The target was PaREP2b from the archaeon Thermofilum sp., and the stretch modelled here may be only one domain of it. The binder was an 88-residue minibinder.

Target sequence: MAWRLSKFAARIELARKLRERGFYVRWHAYEFLLGYRGRLIGTLFLEPSKGRATLYCKRGAPLAEIERALREALSEVAGGVKLEVKEVG

Starting binder sequence: QEEEELEEELENIEFSPEENEEFTKIIFEAFDNNKNLSPKEIRKNLKKLLREKKKKAKSKKVKKMLVYFFYYDFPFLLGDFKRWKKAQ

This is the structural model for those sequences.
């Protein structure tokens, strides 16, 4: 299921789903630069072969809200993806 | 033409977790240091900014992505982000 994110079309859909949820999204390859509620919040890095997505976020972001939105968008595009969060500075 | 070749090269770049963290830190710094500048002001200083940020990168893959990011993305990205922010 998570392997679907290795497909270009799935990553286009993920970006669309995130934008629908209020994110600013700019992405290349497997890296999604995210803005939310007027702020740059981080990068979402996809590892489809490992079934993992990691958000590298700024300290102070509204993480509970962001994580929920990311989990929902990811599950709509590809099941079985585990979301991890790492604060960066 | 050079932009097109670089884009094709970069579409399949896969970062390790360490490389992604490295890239993310550099991007955050660039945003924080330049958030009050106009796209024109940023374009004036692109070569200097790129040179400085490339020195911070340890990975050759991160250096390549930084070239693309600063040369083709960053001048438009700040303006695009500001327009998005106003539309919220």
């Amino acid at each position: 299921m998570a392997w679907r994110l290795s497909k270009f079309a799935a990553r286009i859909e993920l970006a669309r789903k995130l934008r629908e949820r209020g994110f600013y999204v700019r992405w290349h390859a497997y890296e999604f630069l995210l803005g939310y509620r007027g702020r740059l919040i981080g990068t979402l890095f996809l590892e489809p072969s490992k079934g993992r997505a990691t958000l590298y976020c700024k300290r102070g972001a509204p993480l509970a809200e962001i994580e929920r939105a990311l989990r929902e968008a990811l599950s709509e595009v590809a099941g079985g993806v585990k979301l991890e969060v790492k604060e960066v500075g | 033409q050079e932009e097109e070749e670089l884009e094709e090269e970069l579409e399949n770049i896969e970062f390790s977790p360490e490389e992604n963290e490295e890239f993310t830190k550099i991007i955050f710094e660039a945003f924080d240091n330049n958030k009050n500048l106009s796209p024109k002001e940023i374009r004036k200083n692109l070569k200097k900014l790129l040179r400085e940020k490339k020195k911070k990168a340890k990975s050759k893959k991160v250096k390549k992505m930084l070239v693309y990011f600063f040369y083709y993305d960053f001048p438009f990205l700040l303006g695009d982000f500001k327009r998005w922010k106003k539309a919220q």

The site lay mostly on the target's β-strands. Its greasy and aromatic surface included Y24, L33, L40, F45 and Y56, with V88 in a loop at the edge. Charged residues were interspersed: R26, R39, R52, K58 and K86 were basic, while E31 and E47 were acidic. The starting binder met this surface chiefly with two helices. On helix 2, F28 lay against target L40, G42, K58 and V88, F31 covered L33 and L40, and D32 formed a salt bridge with K58. On helix 4, L77, F81 and W84 covered the area around target Y24, and D73 formed a salt bridge with R26. Every structure described below, and every gain, loss or tie, was computed; none was measured.

Trial 1 tested F15Y/F81D. Carrying F15Y/F81D, the binder was predicted to bind about as well as the template. Binder F81, on helix 4, had covered target Y24, R39 and L40, whereas D81 made no steady contact. In the loop before helix 2, F15 had touched target F45, and Y15 lay against E31 instead. The pose also shifted: D80 lost its hydrogen bond to Y24, while N20 gained one to T43 and P17 reached F45. These new contacts may have offset the lost aromatic surface. The template was unchanged.

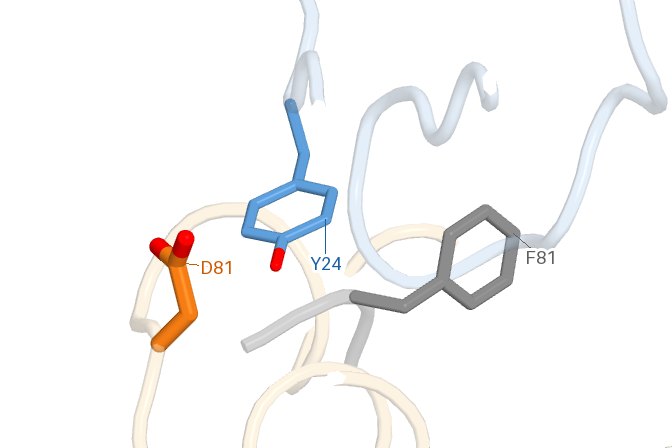
F81D in trial 1, with the old side chain in gray, the new one in orange and target Y24 in blue; the old binder is laid onto the new pose. Each close-up shows one of several predicted models, with close polar atoms joined by dashes; the text follows the consensus of the predictions, so the two can differ.

Trial 2 tested F28P/F81V/K85Q. With F28P/F81V/K85Q in place, the target was predicted to be engaged worse than by the template. F28 had been the broad aromatic contact of helix 2, F81 had covered target Y24, R39 and L40, and K85 had rested on G38. With all three replaced, the model gave no dependable placement of the binder, so no new contacts can be read. Proline is poorly suited to the middle of a helix, and valine is much smaller than phenylalanine; either change could have contributed. The template stayed as it was.

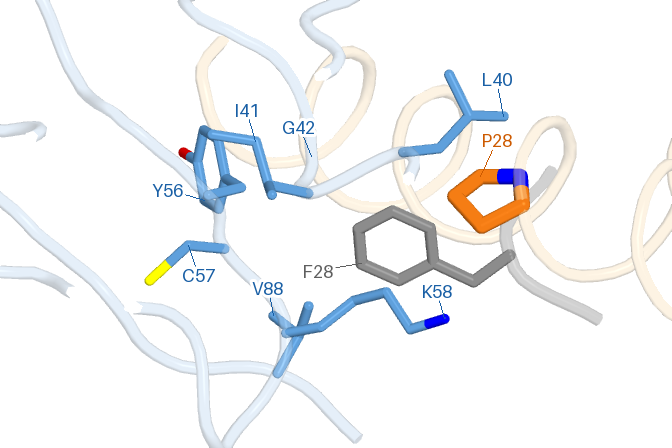
F28P in trial 2, shown with target residues including L40, G42, K58 and V88.

Trial 3 tested N20D/F81W. Binding with N20D/F81W was predicted to worsen. W81 kept the contacts of F81 with target Y24, R39 and L40 and added G35 and G38. At the start of helix 2, D20 still touched target F45 and Y56, as N20 had, but its negative charge now sat near E31. That repulsion is a plausible reason for the loss, although the trial did not separate the two mutations. Neither was carried forward.

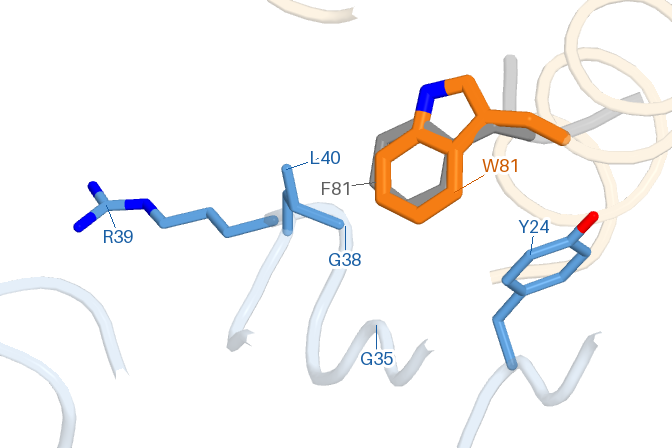
F81W in trial 3, shown with target Y24, G35, G38, R39 and L40.

Trial 4 tested F23L/D80P. Carrying F23L/D80P, the binder was predicted to bind worse than the template. L23 on helix 2 still touched target E31, as F23 had. On helix 4, D80 had both touched Y24 and hydrogen-bonded to it; P80 kept only the touch. Nearby, F81 lost L40 and W84 lost F23 of the target, while D73 gained a hydrogen bond to H28. Proline's poor fit within a helix may have disturbed these neighbors. The template was retained.

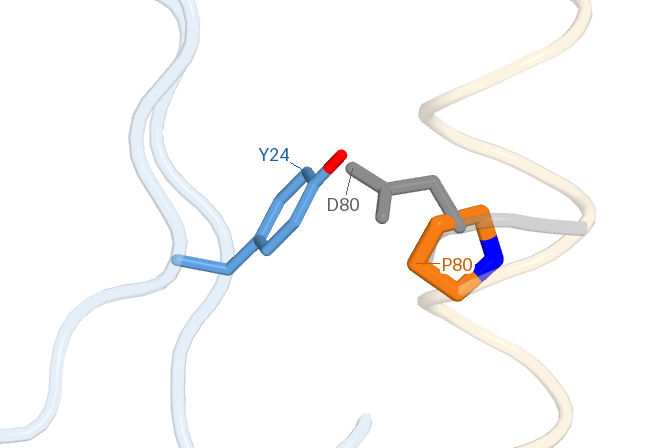
D80P in trial 4, shown with target Y24.

Trial 5 tested F15W/F28Y/K85N. With F15W/F28Y/K85N in place, the target was predicted to be engaged worse than by the template. W15 lost target F45 and only grazed E47. Y28 hydrogen-bonded to the backbone of I41 and G42 but no longer touched L40. N85 kept G38 and added a hydrogen bond to its backbone. Elsewhere, E11 formed a salt bridge with target R11, yet binder T24 lost its packing against T43. The extra polar contacts evidently did not make up for the changes, perhaps because greasy contact was lost at positions 15 and 28. None of the three was kept.

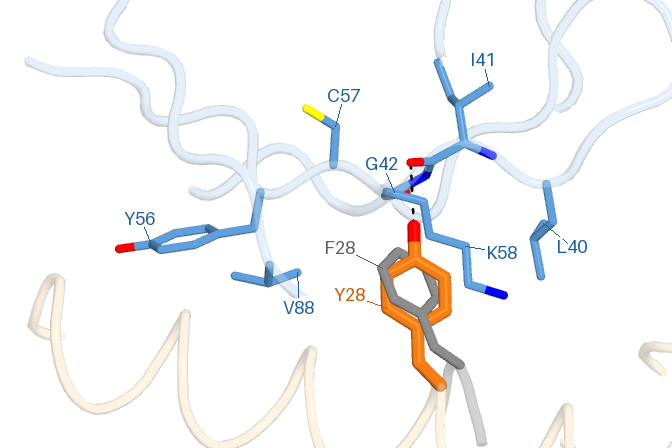
F28Y in trial 5, shown with target residues including L40, I41, G42, K58 and V88.

Trial 6 tested T24W/F81W. Binding with T24W/F81W was predicted to worsen by a large margin. Binder T24, on helix 2, had been a small residue both touching and hydrogen-bonding target T43, while F81 had covered Y24, R39 and L40. With both tryptophans, the model found no trustworthy pose. Tryptophan is far bulkier than threonine and may not have fitted at position 24, but F81W was present too, so the blame cannot be assigned. The template did not change.

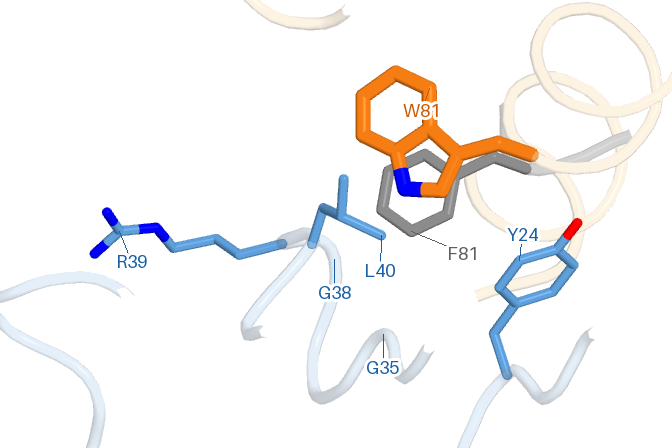
F81W in trial 6, shown with target Y24, G35, G38, R39 and L40.

Trial 7 tested N20D/D80F. Carrying N20D/D80F, the binder was predicted to bind far worse than the template. N20 had rested on target F45 and Y56, and D80 had hydrogen-bonded to Y24. Again no reliable pose emerged, so the fate of these contacts is unknown. An acid at position 20 would be expected to sit poorly near target E31, and F80 cannot form the side-chain hydrogen bond of D80. Both mutations were dropped.

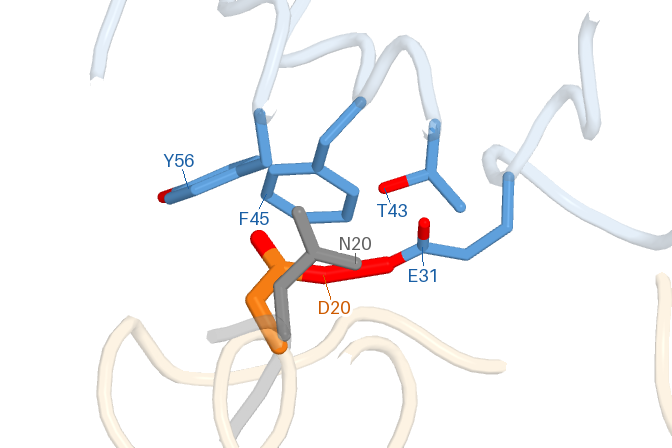
N20D in trial 7, shown with target E31, T43, F45 and Y56.

Trial 8 tested F15M/P17Y/D80V. With F15M/P17Y/D80V in place, the target was predicted to be engaged worse than by the template. M15 moved from target F45 to E31. Y17, at the start of helix 2, gained a hydrogen bond to K86 and a backbone one to Y56, where P17 had made only slight contact with E47 and Y56. V80 kept its touch on Y24 but lost the hydrogen bond. F81 and W84 also lost Y24, and that eroded aromatic contact may have outweighed the gains at position 17. The template stood.

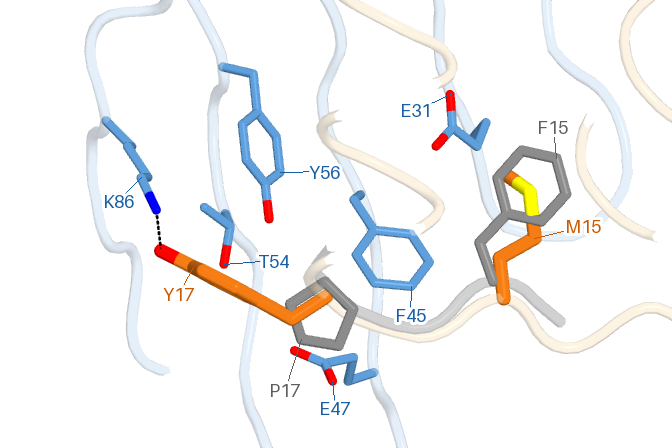
F15M and P17Y in trial 8, shown with target residues including E31, F45, Y56 and K86.

Trial 9 tested F15L/W84F. Binding with F15L/W84F was predicted to worsen. W84, near the end of helix 4, had covered target F23, Y24, G35, Y36 and G38; F84 held none of them steadily. L15 made only light contact with E31 and F45, and K85 lost G38. The smaller ring at position 84 probably could not replace the broad surface of tryptophan, though F15L may have contributed. Neither mutation was adopted.

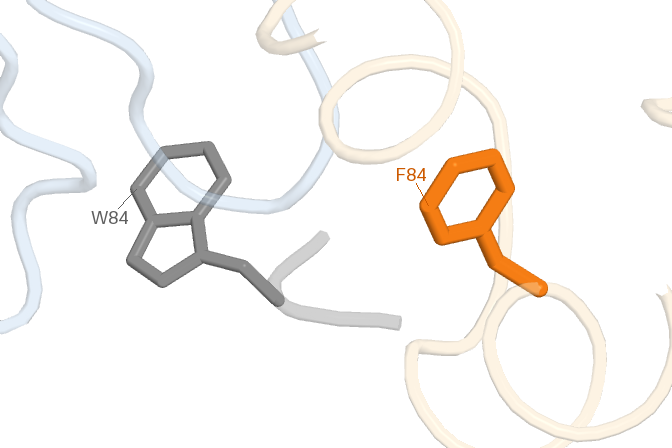
W84F in trial 9, with the old binder laid onto the new pose and no target residue close enough to be drawn.

Trial 10 tested N20K/D73V. Carrying N20K/D73V, the binder was predicted to bind far better than the template. K20 kept target F45 and Y56 and added a salt bridge with E47. On helix 4, V73 gave up the salt bridge of D73 with R26 and only brushed that residue. I27 gained L33, while F15 lost F45 and F23 lost E31. A positive charge at position 20 suits the acidic E47, which may explain part of the gain; the effect of D73V alone was not resolved. Both mutations entered the template.

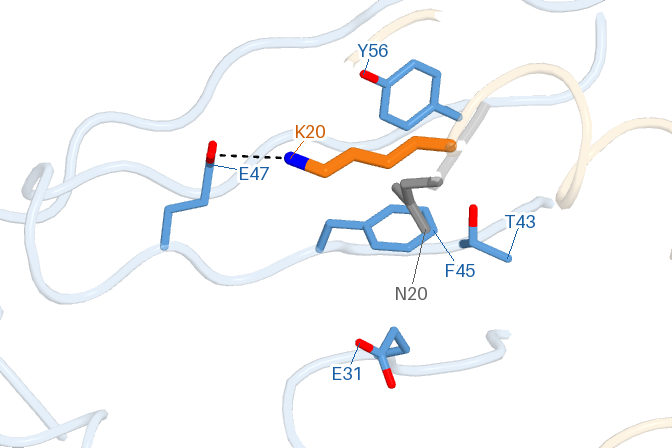
N20K in trial 10, shown with target E31, T43, F45, E47 and Y56.

Trial 11 tested P17D/I27V on that new template. With P17D/I27V in place, the target was predicted to be engaged better than by the template. P17 had only skimmed target Y56 and K86, whereas D17 formed salt bridges with R52 and K86. On helix 2, V27 made lighter contact with L33 than I27 had, and also grazed L40. E11 gained a salt bridge with target R11, although K20 now sat near the like-charged R52. Opposite charges at position 17 offer the simplest reason for the gain. Both mutations were carried forward.

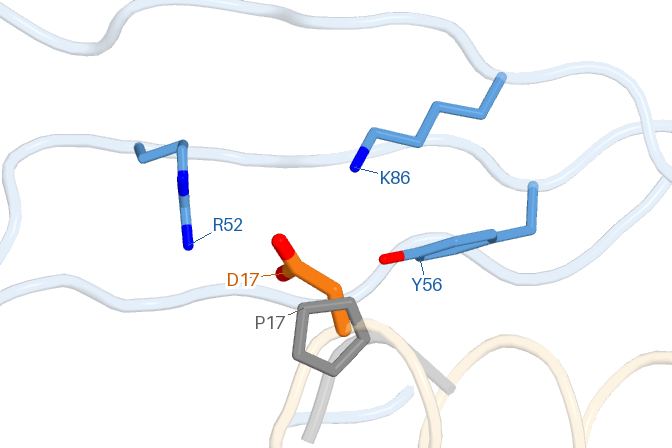
P17D in trial 11, shown with target R52, Y56 and K86.

Trial 12 tested K20R/F28Y. Binding with K20R/F28Y was predicted to worsen by a large margin. R20 largely reproduced K20, keeping the salt bridge with target E47 and the contacts with F45 and Y56. Y28 hydrogen-bonded to the backbone of G42 but lost C57 and V88. The added hydroxyl may have suited this largely greasy pocket poorly, yet the contacts do not fully account for so large a drop. The template kept K20 and F28.

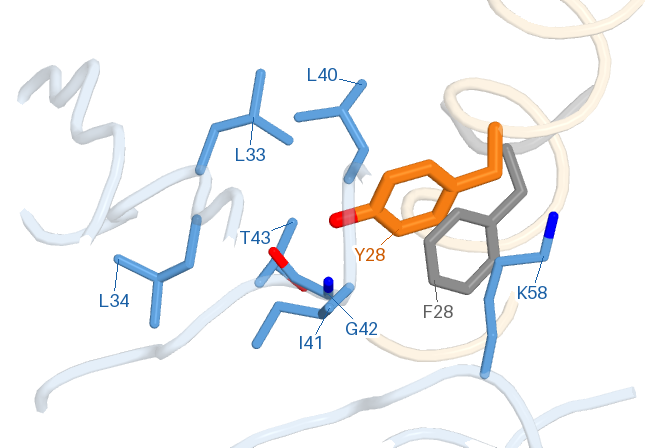
F28Y in trial 12, shown with target residues including L40, I41, G42 and K58.

Trial 13 tested E11F/V73Y. Carrying E11F/V73Y, the binder was predicted to bind about as well as the template. On helix 1, E11 had formed a salt bridge with target R11 and touched A29; F11 lay against Y30 instead. Y73 only grazed R26, which V73 had touched more fully. F15 gained E31 and F45, but D17 lost its salt bridge with K86. Gains and losses appeared to balance, and the template was not altered.

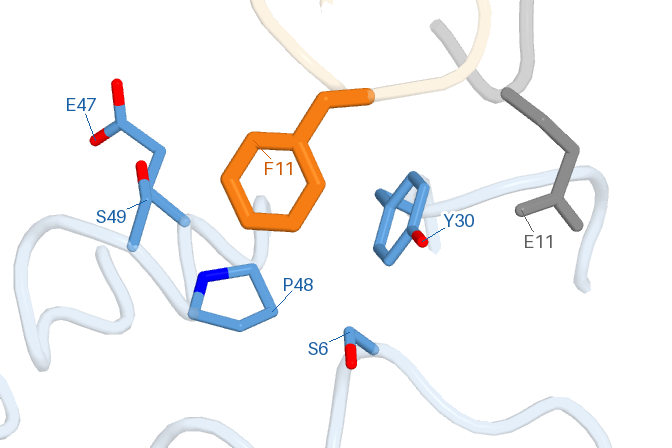
E11F in trial 13, shown with target residues including Y30, E47 and P48; the old binder is laid onto the new pose.

Trial 14 tested D17P/K20H. With D17P/K20H in place, the target was predicted to be engaged worse than by the template. P17 lost the salt bridges of D17 with target R52 and K86, leaving a backbone hydrogen bond to Y56. H20 kept F45 and Y56 and hydrogen-bonded to E31, but the salt bridge of K20 with E47 was gone. Losing charge pairs at both positions is a likely reason, with the shares unknown. D17 and K20 remained.

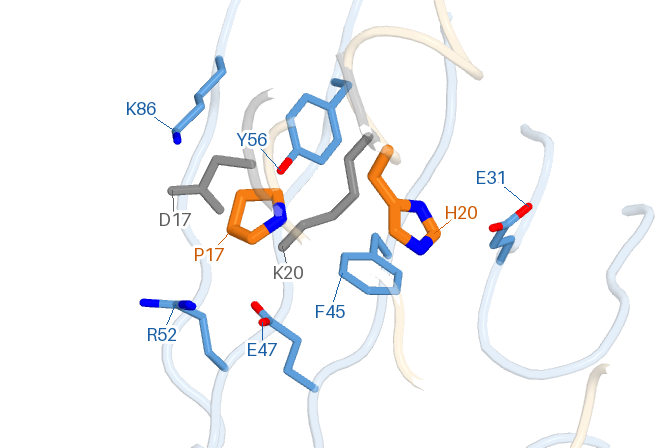
D17P and K20H in trial 14, shown with target residues including E31, E47, R52 and K86.

Trial 15 tested E21D/F28Y/D32V. Binding with E21D/F28Y/D32V was predicted to worsen. D21 kept the contacts of E21 with target Y56 and V88. Y28 retained only L40 and K58 from the wider set touched by F28, and V32 lost the salt bridge of D32 with K58. Binder T24 also lost its hydrogen bond to T43. Valine cannot pair with a lysine's charge, so D32V may have contributed alongside F28Y. The template was unchanged.

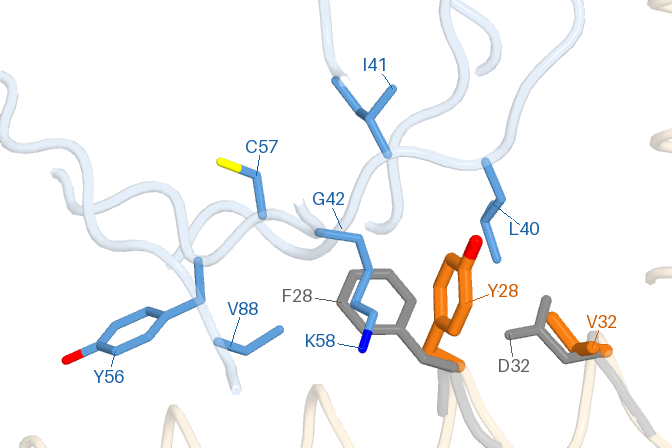
F28Y and D32V in trial 15, shown with target residues including L40, G42, K58 and V88.

Trial 16 tested F23Y/L77F/K85A. Carrying F23Y/L77F/K85A, the binder was predicted to bind better than the template. F23 had only skimmed target F45; Y23 touched it more fully and added contact and a hydrogen bond with E31. F77 kept Y24, R26 and L33 and reached L40 as well. A85 still rested on G38, and E7 gained H28 and A29. The larger aromatic ring at 77 and the hydroxyl at 23 both plausibly helped, but the trial did not separate them. All three mutations were adopted.

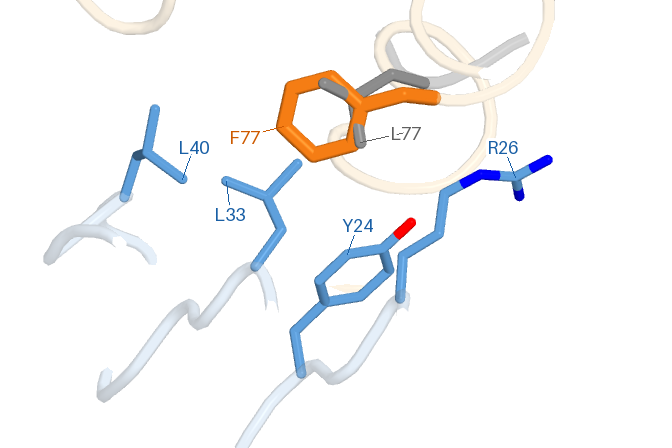
L77F in trial 16, shown with target Y24, R26, L33 and L40.

The best design overall was therefore the one from trial 16, predicted to bind far better than the starting binder. It carried P17D, N20K, F23Y, I27V, D73V, L77F and K85A.

Final binder sequence: QEEEELEEELENIEFSDEEKEEYTKIVFEAFDNNKNLSPKEIRKNLKKLLREKKKKAKSKKVKKMLVYFFYYVFPFFLGDFKRWAKAQ

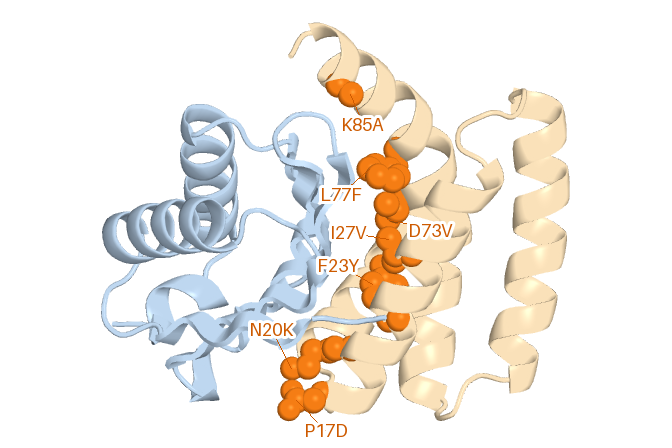
The whole final complex, with the target in pale blue, the binder in pale orange and the side chains that differ from the start as orange spheres.

Taken together, the predictions favored a binder that covered the target's greasy strand surface with aromatic side chains and placed charges opposite its charged residues. Position 28 favored phenylalanine, against target L40, G42, C57 and V88: tyrosine there accompanied a loss in three trials and proline in one, though never alone. On helix 4, phenylalanine at 77 and tryptophan at 84 gave broad contact around Y24. F81 also served there; tryptophan or valine in its place came with losses, while aspartate came with a tie and a shifted pose.

Among the polar positions, 20 favored lysine, near target E47, whereas aspartate, close to E31, appeared only in losing combinations. Histidine and arginine at 20 were also tried only in losing pairs, so neither was judged alone. Position 17 favored aspartate, facing R52 and K86, and D32 was best left to pair with K58. D80 was best kept for its hydrogen bond to Y24, since proline, phenylalanine and valine all came with losses. Position 73 seemed more permissive: its salt bridge with R26 was given up within a strongly improved pair. Tyrosine at 23 and alanine at 85 were supported only as part of a winning set. The predictions advised against acid near E31, proline within the contacting helices, and trading greasy contact for a few extra hydrogen bonds.